The nanobody in this run covered a largely helical face of Doc toxin, the death on curing protein of Rhodopirellula, together with a strand at the target's N-terminus. The surface mixed exposed aliphatic side chains with acidic ones. All structures and outcomes here were computed, so they describe predicted binding rather than measurements.

Target sequence: MKIQLSKAAANDIHEIETYTLSNFGTSQTLDFLGKLEDALTLISTQSAMGTLRPEFDPPNHQFRYQAILRSFIVVYEEHEESLLVAQIIHGSRNLLSELLRESGDETE

Starting nanobody: EVQLQESGGGLVQAGGSLRLSCAASGSISSFSRMGWYRQAPGKQREVVAVITGGGVTIYVDSVKGRFTISRDNAKNTVYLQMNSLKPEDTAVYYCNVRGFLTVPYDEWGKGTLVTVSS

A model of the two together, with the target as the first chain:
């Protein structure tokens, strides 16, 4: 399944990259980027793994919410032949705990 | 399948400039990251510069201010402009493309030799 990034998600990734580089330096940033890429790849191959949360959805969308790397939430929606990543947000401790428990996070 | 073709290496005097190019064939996503690594004799391969799909550039400290990485997404090509070259920049330079489209890829070029003489 092909991954597409919304303008918002592309900006989210840019901010994460910039923050990580500023705070952790080159080597740790490249390691983090590799792990982020692997996590997005996993979601694209197992698109049903994310949790449906209608209470979070804007009108006319049905997003799935998947915690990754213990710190971020990928917000995405499956279309015909593609997976649209709408946002990647830094999760609150409570929201991350809720999503990890519901998803049965066995891969982290 | 992604294949990489490097060019632009060679012999140059200290203080000189070279421009490396690496064209990726096949389908790559616009958010793939591309980069340059180098390996000097007797040393481990090290990162030189990486450019992300979003345009964030990452450099090793020893090349900051002297080297510039850029990409042309229409040509699936990454460039490394190397200015103010020093003998310690002598190495084989490798292109790398990492990302995913329908499957993940992490592909490396065969390398191009850069020799900086004093």

Residues are numbered sequentially along each chain, without an antibody numbering scheme. At the start, the binder's framework Val47 and CDR2 Val50 lay against target Leu30, while Ile58 covered target Leu21, Thr26 and Leu30. Binder Thr52 hydrogen-bonded to target Glu17, and the backbone of Tyr59 to target Thr26. Around target Glu37 gathered Arg33 of CDR1 and Arg98 and Phe100 of CDR3, with binder Pro104 nearby on target Thr41.

## Trial 1: positions 33 and 104

Arg33→Tyr with Pro104→Asn made a far poorer predicted binder, which could not be placed reliably on the target. Tyrosine could not reproduce the arginine's salt bridge to target Glu37, and asparagine removed the rigid ring that had rested on target Thr41. Either loss may have been responsible.

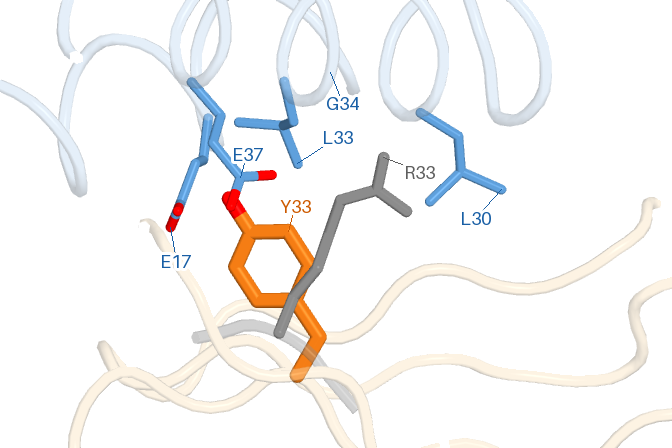
Arg33→Tyr near target Glu17, Leu33 and Glu37, with the old side chain gray, the new one orange and target residues blue. The close-ups each come from a single predicted structure, whose polar contacts are dashed; only those that persist from model to model count as bonds in the text.

## Trial 2: positions 50, 98 and 104

With Val50→Ile, Arg98→Asn and Pro104→Met, the modelled interaction became much weaker. No dependable pose emerged. The mutations added bulk against target Leu30, removed a positive charge beside target Glu37 and replaced the CDR3 proline, and their effects could not be separated. The starting design remained the current lead.

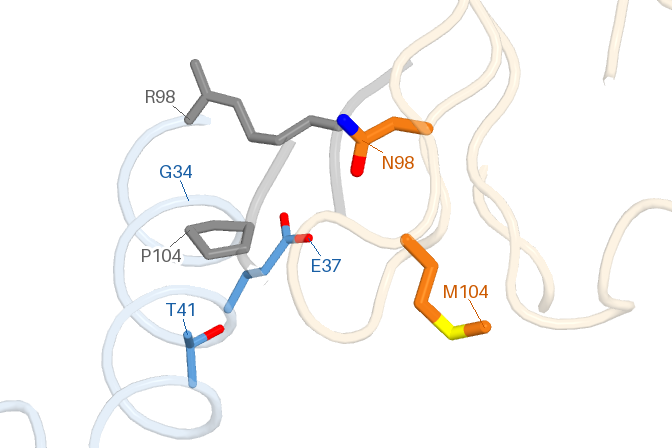
Arg98→Asn and Pro104→Met with target Gly34, Glu37 and Thr41.

## Trial 3: positions 56, 98 and 101

Val56→Leu, Arg98→Lys and Leu101→Ile were predicted to stabilize the complex greatly, and all were carried forward. In CDR2, valine had only grazed the target helix, whereas the longer leucine reached Glu17 and Leu21. In CDR3, Lys98 formed a salt bridge to target Glu37 where arginine had simply packed, and Ile101 settled on target Leu5, improving on leucine's faint contact with the strand.

Binder Phe31 also gained contact with target Ile13, and binder Arg33 with target Leu33. Closer nonpolar packing and better charge pairing probably contributed, though no mutation could claim the gain alone.

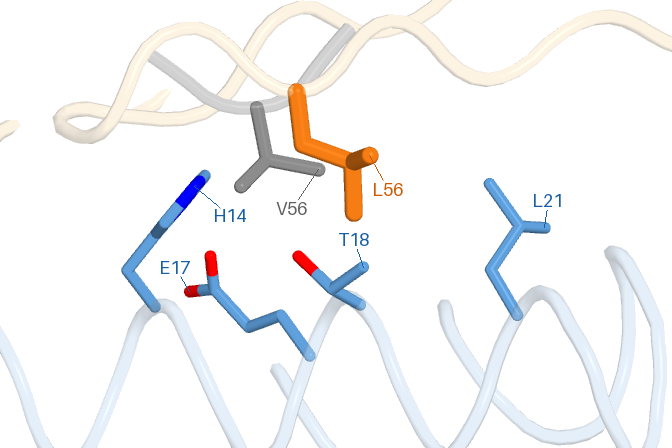
Val56→Leu with target His14, Glu17, Thr18 and Leu21.

## Trial 4: positions 58, 59 and 102

The combination of Ile58→Phe, Tyr59→Ile and Thr102→His ranked far worse than the current lead and gave no trustworthy pose. An aromatic ring may have fitted poorly where Ile58 had nestled among target Leu21, Thr26 and Leu30. Binder residues 59 and 102 had made backbone hydrogen bonds to target Thr26 and Ile3, respectively, which new side chains could have disturbed indirectly.

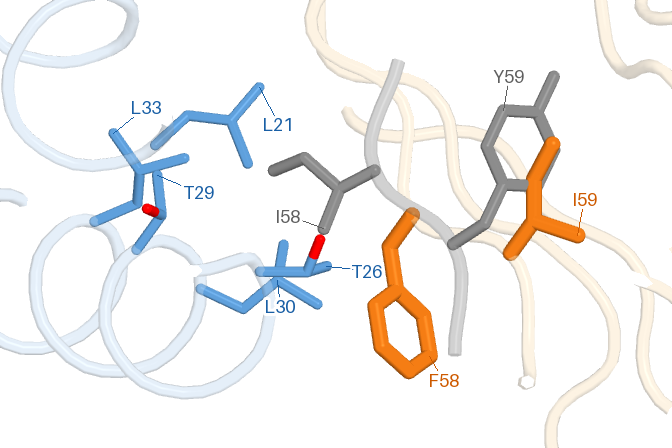
Ile58→Phe and Tyr59→Ile with target Leu21, Thr26, Thr29, Leu30 and Leu33.

## Trial 5: positions 50 and 104

Val50→Thr and Pro104→Leu were predicted to be very harmful together. The binding geometry became uncertain. Threonine is about the size of valine, but would bring a hydroxyl to the nonpolar target Leu30. Leucine kept position 104 hydrophobic while giving up proline's backbone restraint, which may have helped shape CDR3.

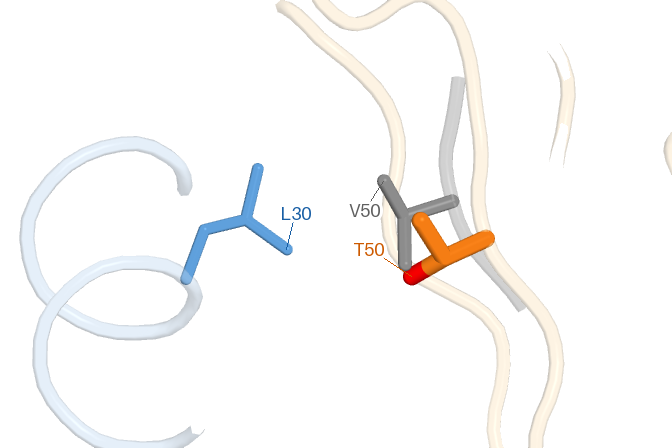
Val50→Thr beside target Leu30.

## Trial 6: positions 56 and 101

The modelled interaction weakened sharply with Leu56→Ser and Ile101→Thr, leaving no convincing pose. Both mutations put small polar side chains where aliphatic ones had packed, Leu56 on target Glu17 and Leu21, and Ile101 on target Leu5. This suggested that at least one of those sites needed hydrophobic cover.

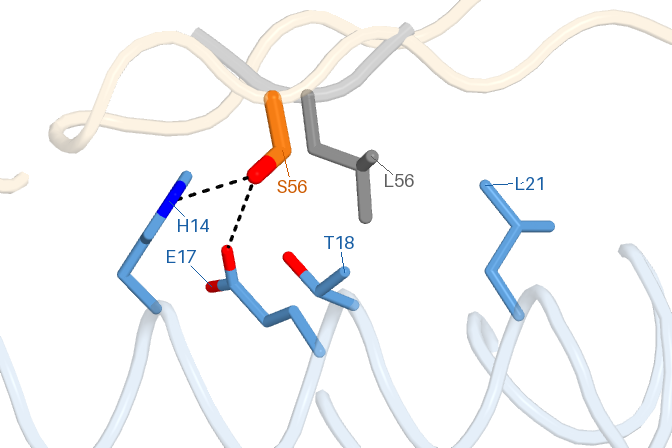
Leu56→Ser with target His14, Glu17, Thr18 and Leu21.

## Trial 7: positions 98, 100 and 102

Lys98→Tyr, Phe100→Leu and Thr102→Val, all in CDR3, were predicted to destabilize the complex severely. The binder's placement was unreliable. Tyrosine removed the charge paired with target Glu37, and leucine offered less surface than the ring that had spanned target Ile3, Leu5, Glu37 and Leu40. Valine replaced a threonine that had lain against target Lys2.

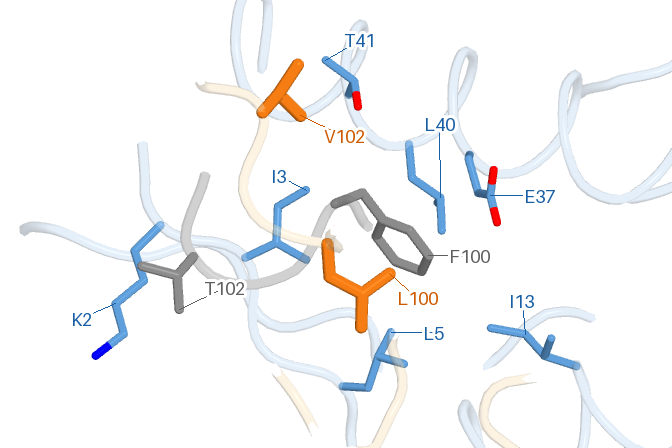
Phe100→Leu and Thr102→Val, laid onto the earlier design's pose, with target Lys2, Ile3, Leu5, Glu37 and Leu40.

## Trial 8: positions 98, 101 and 102

Two reversions, Lys98→Arg and Ile101→Leu, joined Thr102→Val in a variant that ranked worse. Arg98 formed salt bridges to target Glu37 and Asp38, so charge pairing survived. The visible losses were along the target strand: Leu101 left Leu5 and only brushed Lys2 and Ile3, while Val102 lost both the Lys2 packing and the backbone hydrogen bond to Ile3. A looser hold on that strand was the likeliest explanation.

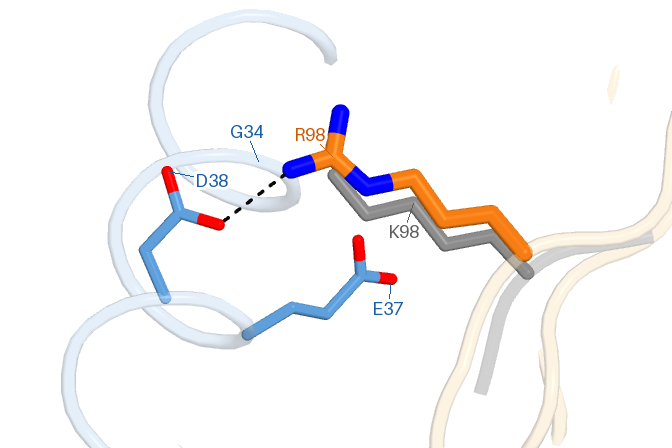
Lys98→Arg with target Gly34, Glu37 and Asp38.

## Trial 9: positions 31 and 54

Phe31→Tyr with Gly54→Ala yielded a much poorer predicted binder. The CDR1 ring kept its contacts with target Leu5 and Ala10 but lost Ile13, perhaps because the added hydroxyl suited this nonpolar patch badly. Ala54 packed on target His14, which glycine had scarcely reached, but that contact did not rescue the pair.

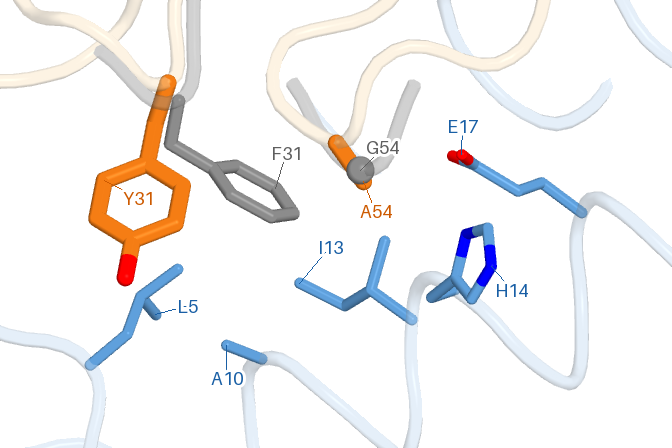
Phe31→Tyr and Gly54→Ala with target Leu5, Ala10, Ile13, His14 and Glu17.

## Trial 10: positions 54, 57 and 59

Gly54→Arg, Thr57→Ile and Tyr59→Phe weakened the modelled interaction considerably. Ile57 stayed at the fringe of target Leu21, and Phe59 preserved the backbone hydrogen bond to target Thr26. Arg54 packed on target Ala10 and His14, while the unchanged binder Phe31 lost target Ile13. That loss echoed the previous trial, hinting that some side chains at 54 could unsettle the ring nearby.

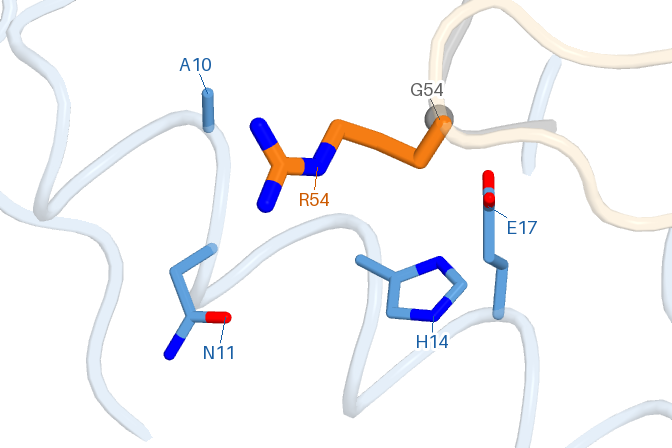
Gly54→Arg with target Ala10, Asn11, His14 and Glu17.

## Trial 11: positions 33, 54 and 56

A design carrying Arg33→Tyr, Gly54→Gln and Leu56→Thr ranked far below the current lead, with no well-defined pose. It gave up Arg33's salt bridge to target Glu37 and shortened the side chain covering target Glu17 and Leu21. Those changes offered plausible causes, so little could be concluded about glutamine beside target His14.

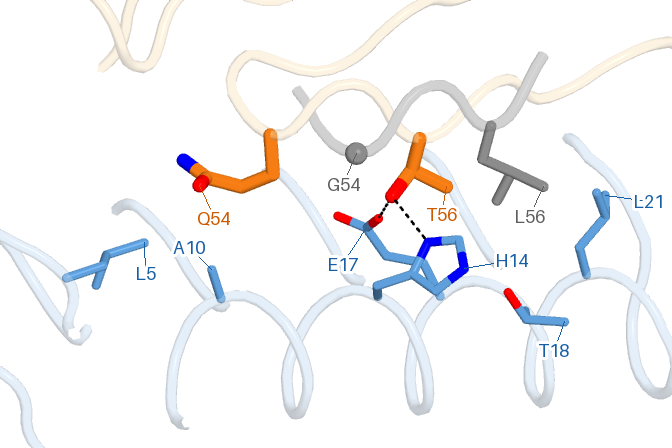
Leu56→Thr and Gly54→Gln with target Ala10, His14, Glu17, Thr18 and Leu21.

## Trial 12: positions 50 and 52

Val50→Leu and Thr52→Lys were predicted to be strongly destabilizing. The complex could not be modelled with confidence. Lysine might seem a natural partner for target Glu17, but the compact threonine had already hydrogen-bonded to it while packing on target Leu33. A long side chain may have crowded that site, as leucine may have against target Leu30.

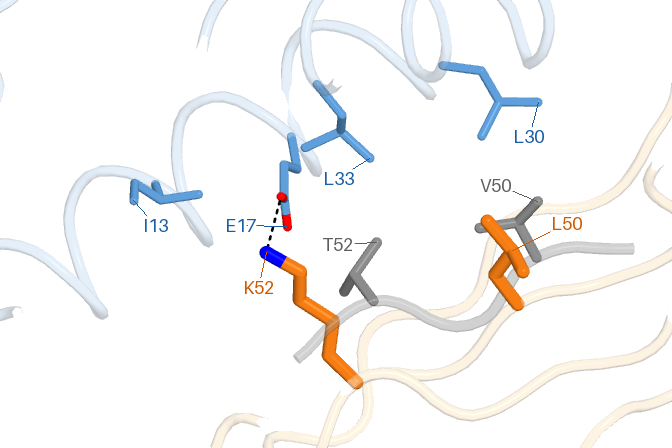
Thr52→Lys and Val50→Leu with target Ile13, Glu17, Leu30 and Leu33.

## Trial 13: positions 54, 57 and 102

The modelled interaction grew stronger with Gly54→Asn, Thr57→Pro and Thr102→Asp, and this variant became the current lead. Asn54 packed on target His14 and hydrogen-bonded to the backbone of target Ala10. Alanine and arginine had reached His14 without making that bond, so a well-placed short amide may have mattered more than added bulk.

Pro57 remained marginal to target Leu21. Asp102 kept the backbone bond to target Ile3 but no longer packed on Lys2, and binder Arg33 lost contact with target Leu33. The benefit belonged to the set as a whole.

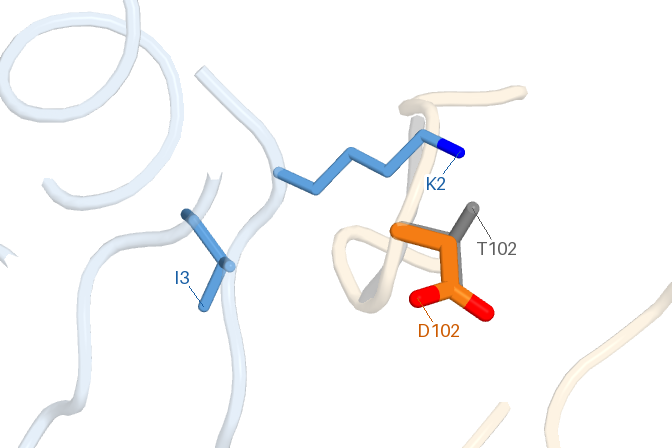
Thr102→Asp with target Lys2 and Ile3.

## Trial 14: positions 32 and 99

Ser32→Leu in CDR1 and Gly99→Asp in CDR3 gave a poorer predicted binder. Neither position touched the target consistently, before or after. Binder Asp102 gained packing on target Lys2, but binder Phe31 lost target Ala10 and Ile58 lost target Thr29. The effect was presumably indirect, perhaps through loop shape or added negative charge near an acidic surface.

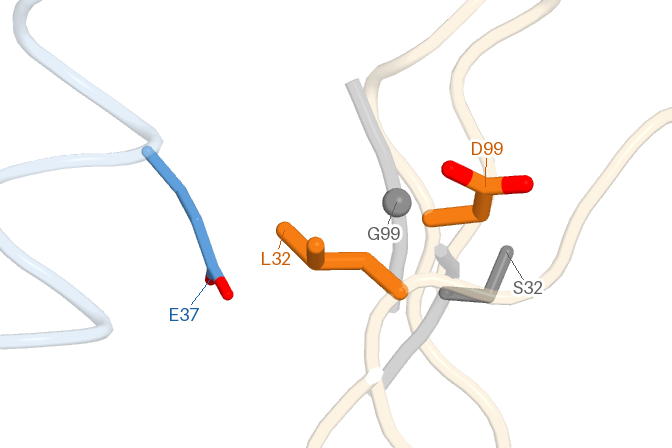
Ser32→Leu and Gly99→Asp with target Glu37.

## Trial 15: positions 103 and 106

Val103→Gly and Asp106→Glu were predicted to be helpful, and both entered the current lead. Neither CDR3 position made lasting contact with the target, but their neighbors rearranged. Binder Ile101 now packed on target Ile3 and took over the backbone hydrogen bond to it from Asp102, while binder Arg33 regained target Leu33.

Binder Lys98 lost its packing on target Glu37 and a salt bridge to Asp38, though it stayed paired with Glu37. Glycine's flexibility may have let the loop sit better along the strand, but it was not tested alone.

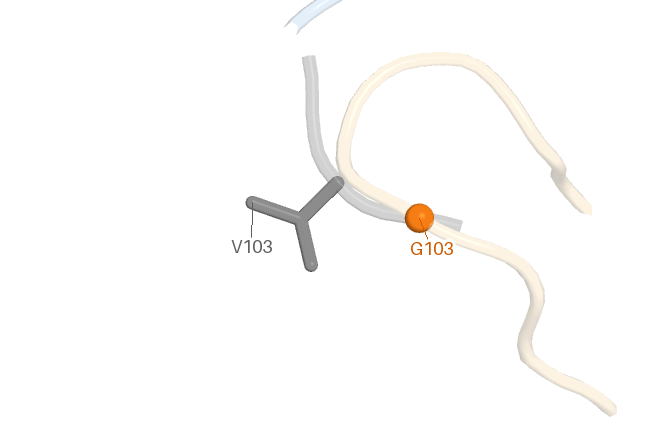
Val103→Gly, with no target residue close enough to be drawn.

## Trial 16: positions 32 and 99

Applied to the updated lead, Ser32→Leu and Gly99→Asp again ranked worse. Both positions still lacked stable target contacts, and this time binder Arg33 lost its packing on target Leu33. The penalty thus recurred with different contact changes, which left its cause unclear.

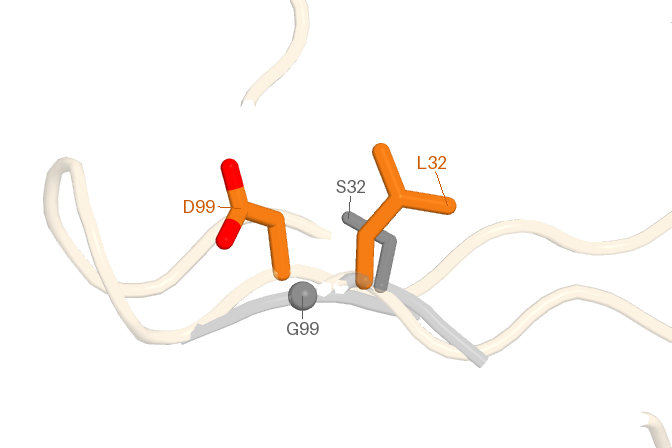
Ser32→Leu and Gly99→Asp, with no target residue near enough to appear.

## Trial 17: positions 59, 98 and 100

Tyr59→Val, Lys98→Asp and Phe100→Gly made the modelled interaction far weaker, and no credible pose remained. Aspartate would face target Glu37 with a like charge, while glycine removed the ring covering target Ile3, Glu37 and Leu40. These seemed likelier causes than the change at 59, whose bond to target Thr26 had come from the backbone.

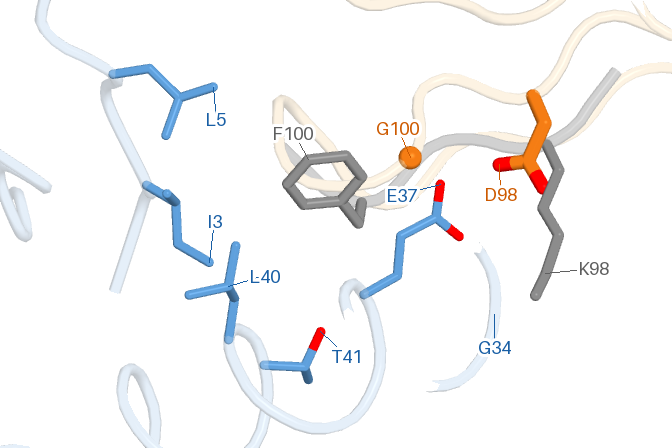
Phe100→Gly and Lys98→Asp with target Ile3, Leu5, Glu37, Leu40 and Thr41.

## Trial 18: positions 32 and 105

Pairing Ser32→Leu with Tyr105→Ile was predicted to do substantial harm. Leu32 now packed on target Glu37, as did binder Lys98, while position 105 remained without steady contact. However, binder Phe31 lost target Leu5 and Ile13, and Arg33 lost target Leu33. CDR1 appeared to have traded hydrophobic packing for a less useful contact with an acidic residue.

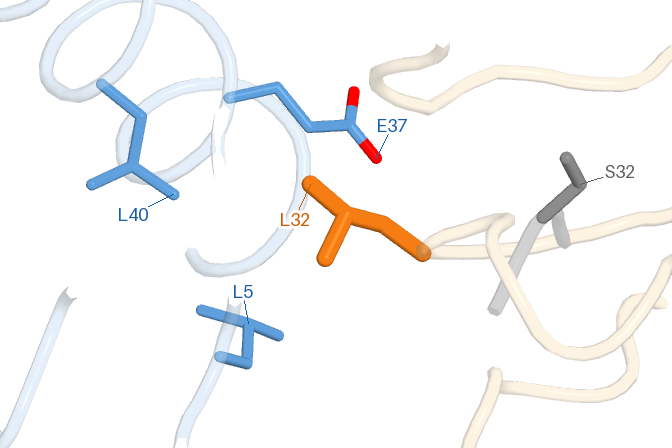
Ser32→Leu with target Leu5, Glu37 and Leu40.

## What this target wants from a binder

The best design came from trial 15. It ranked far better than the start, with a confidently predicted interface, and carried Gly54→Asn, Val56→Leu, Thr57→Pro, Arg98→Lys, Leu101→Ile, Thr102→Asp, Val103→Gly and Asp106→Glu.

Final nanobody: EVQLQESGGGLVQAGGSLRLSCAASGSISSFSRMGWYRQAPGKQREVVAVITGNGLPIYVDSVKGRFTISRDNAKNTVYLQMNSLKPEDTAVYYCNVKGFIDGPYEEWGKGTLVTVSS

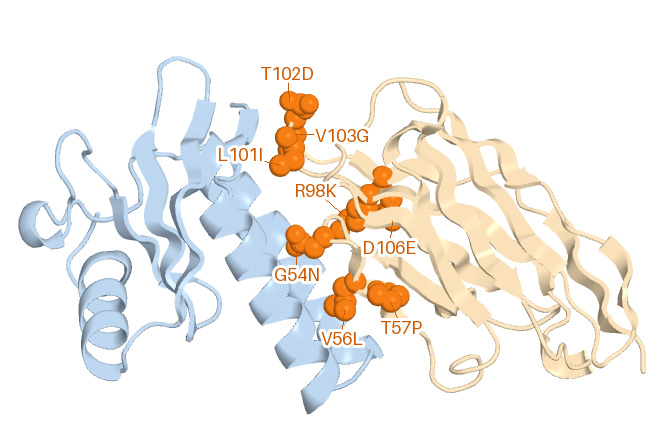
The whole final complex, with the target pale blue, the binder pale orange and side chains that differ from the start as orange spheres.

The predictions favored hydrophobic cover across the strand and helices. Binder Phe31 lay on target Leu5 and Ile13, Phe100 on target Ile3 and Leu40, and Ile101 along the strand, where it also made a backbone hydrogen bond. Binder Val47 and Val50 covered target Leu30, while Leu56 and Ile58 covered target Leu21.

Among polar contacts, they favored positive side chains at binder positions 33 and 98 facing target Glu37. Short hydrogen-bonding residues suited CDR2, with Thr52 engaging target Glu17 and Asn54 the backbone of target Ala10. The backbone of binder Tyr59 held target Thr26.

The predictions argued against removing those positive charges, shrinking Phe100, or putting polar residues at 56 and 101. Every variant that replaced Val50 or Pro104, or introduced Leu32, also ranked worse. Since mutations always came in groups, these preferences remain inferences. New contacts did not guarantee a better predicted binder, particularly when Phe31 lost part of its hydrophobic seat.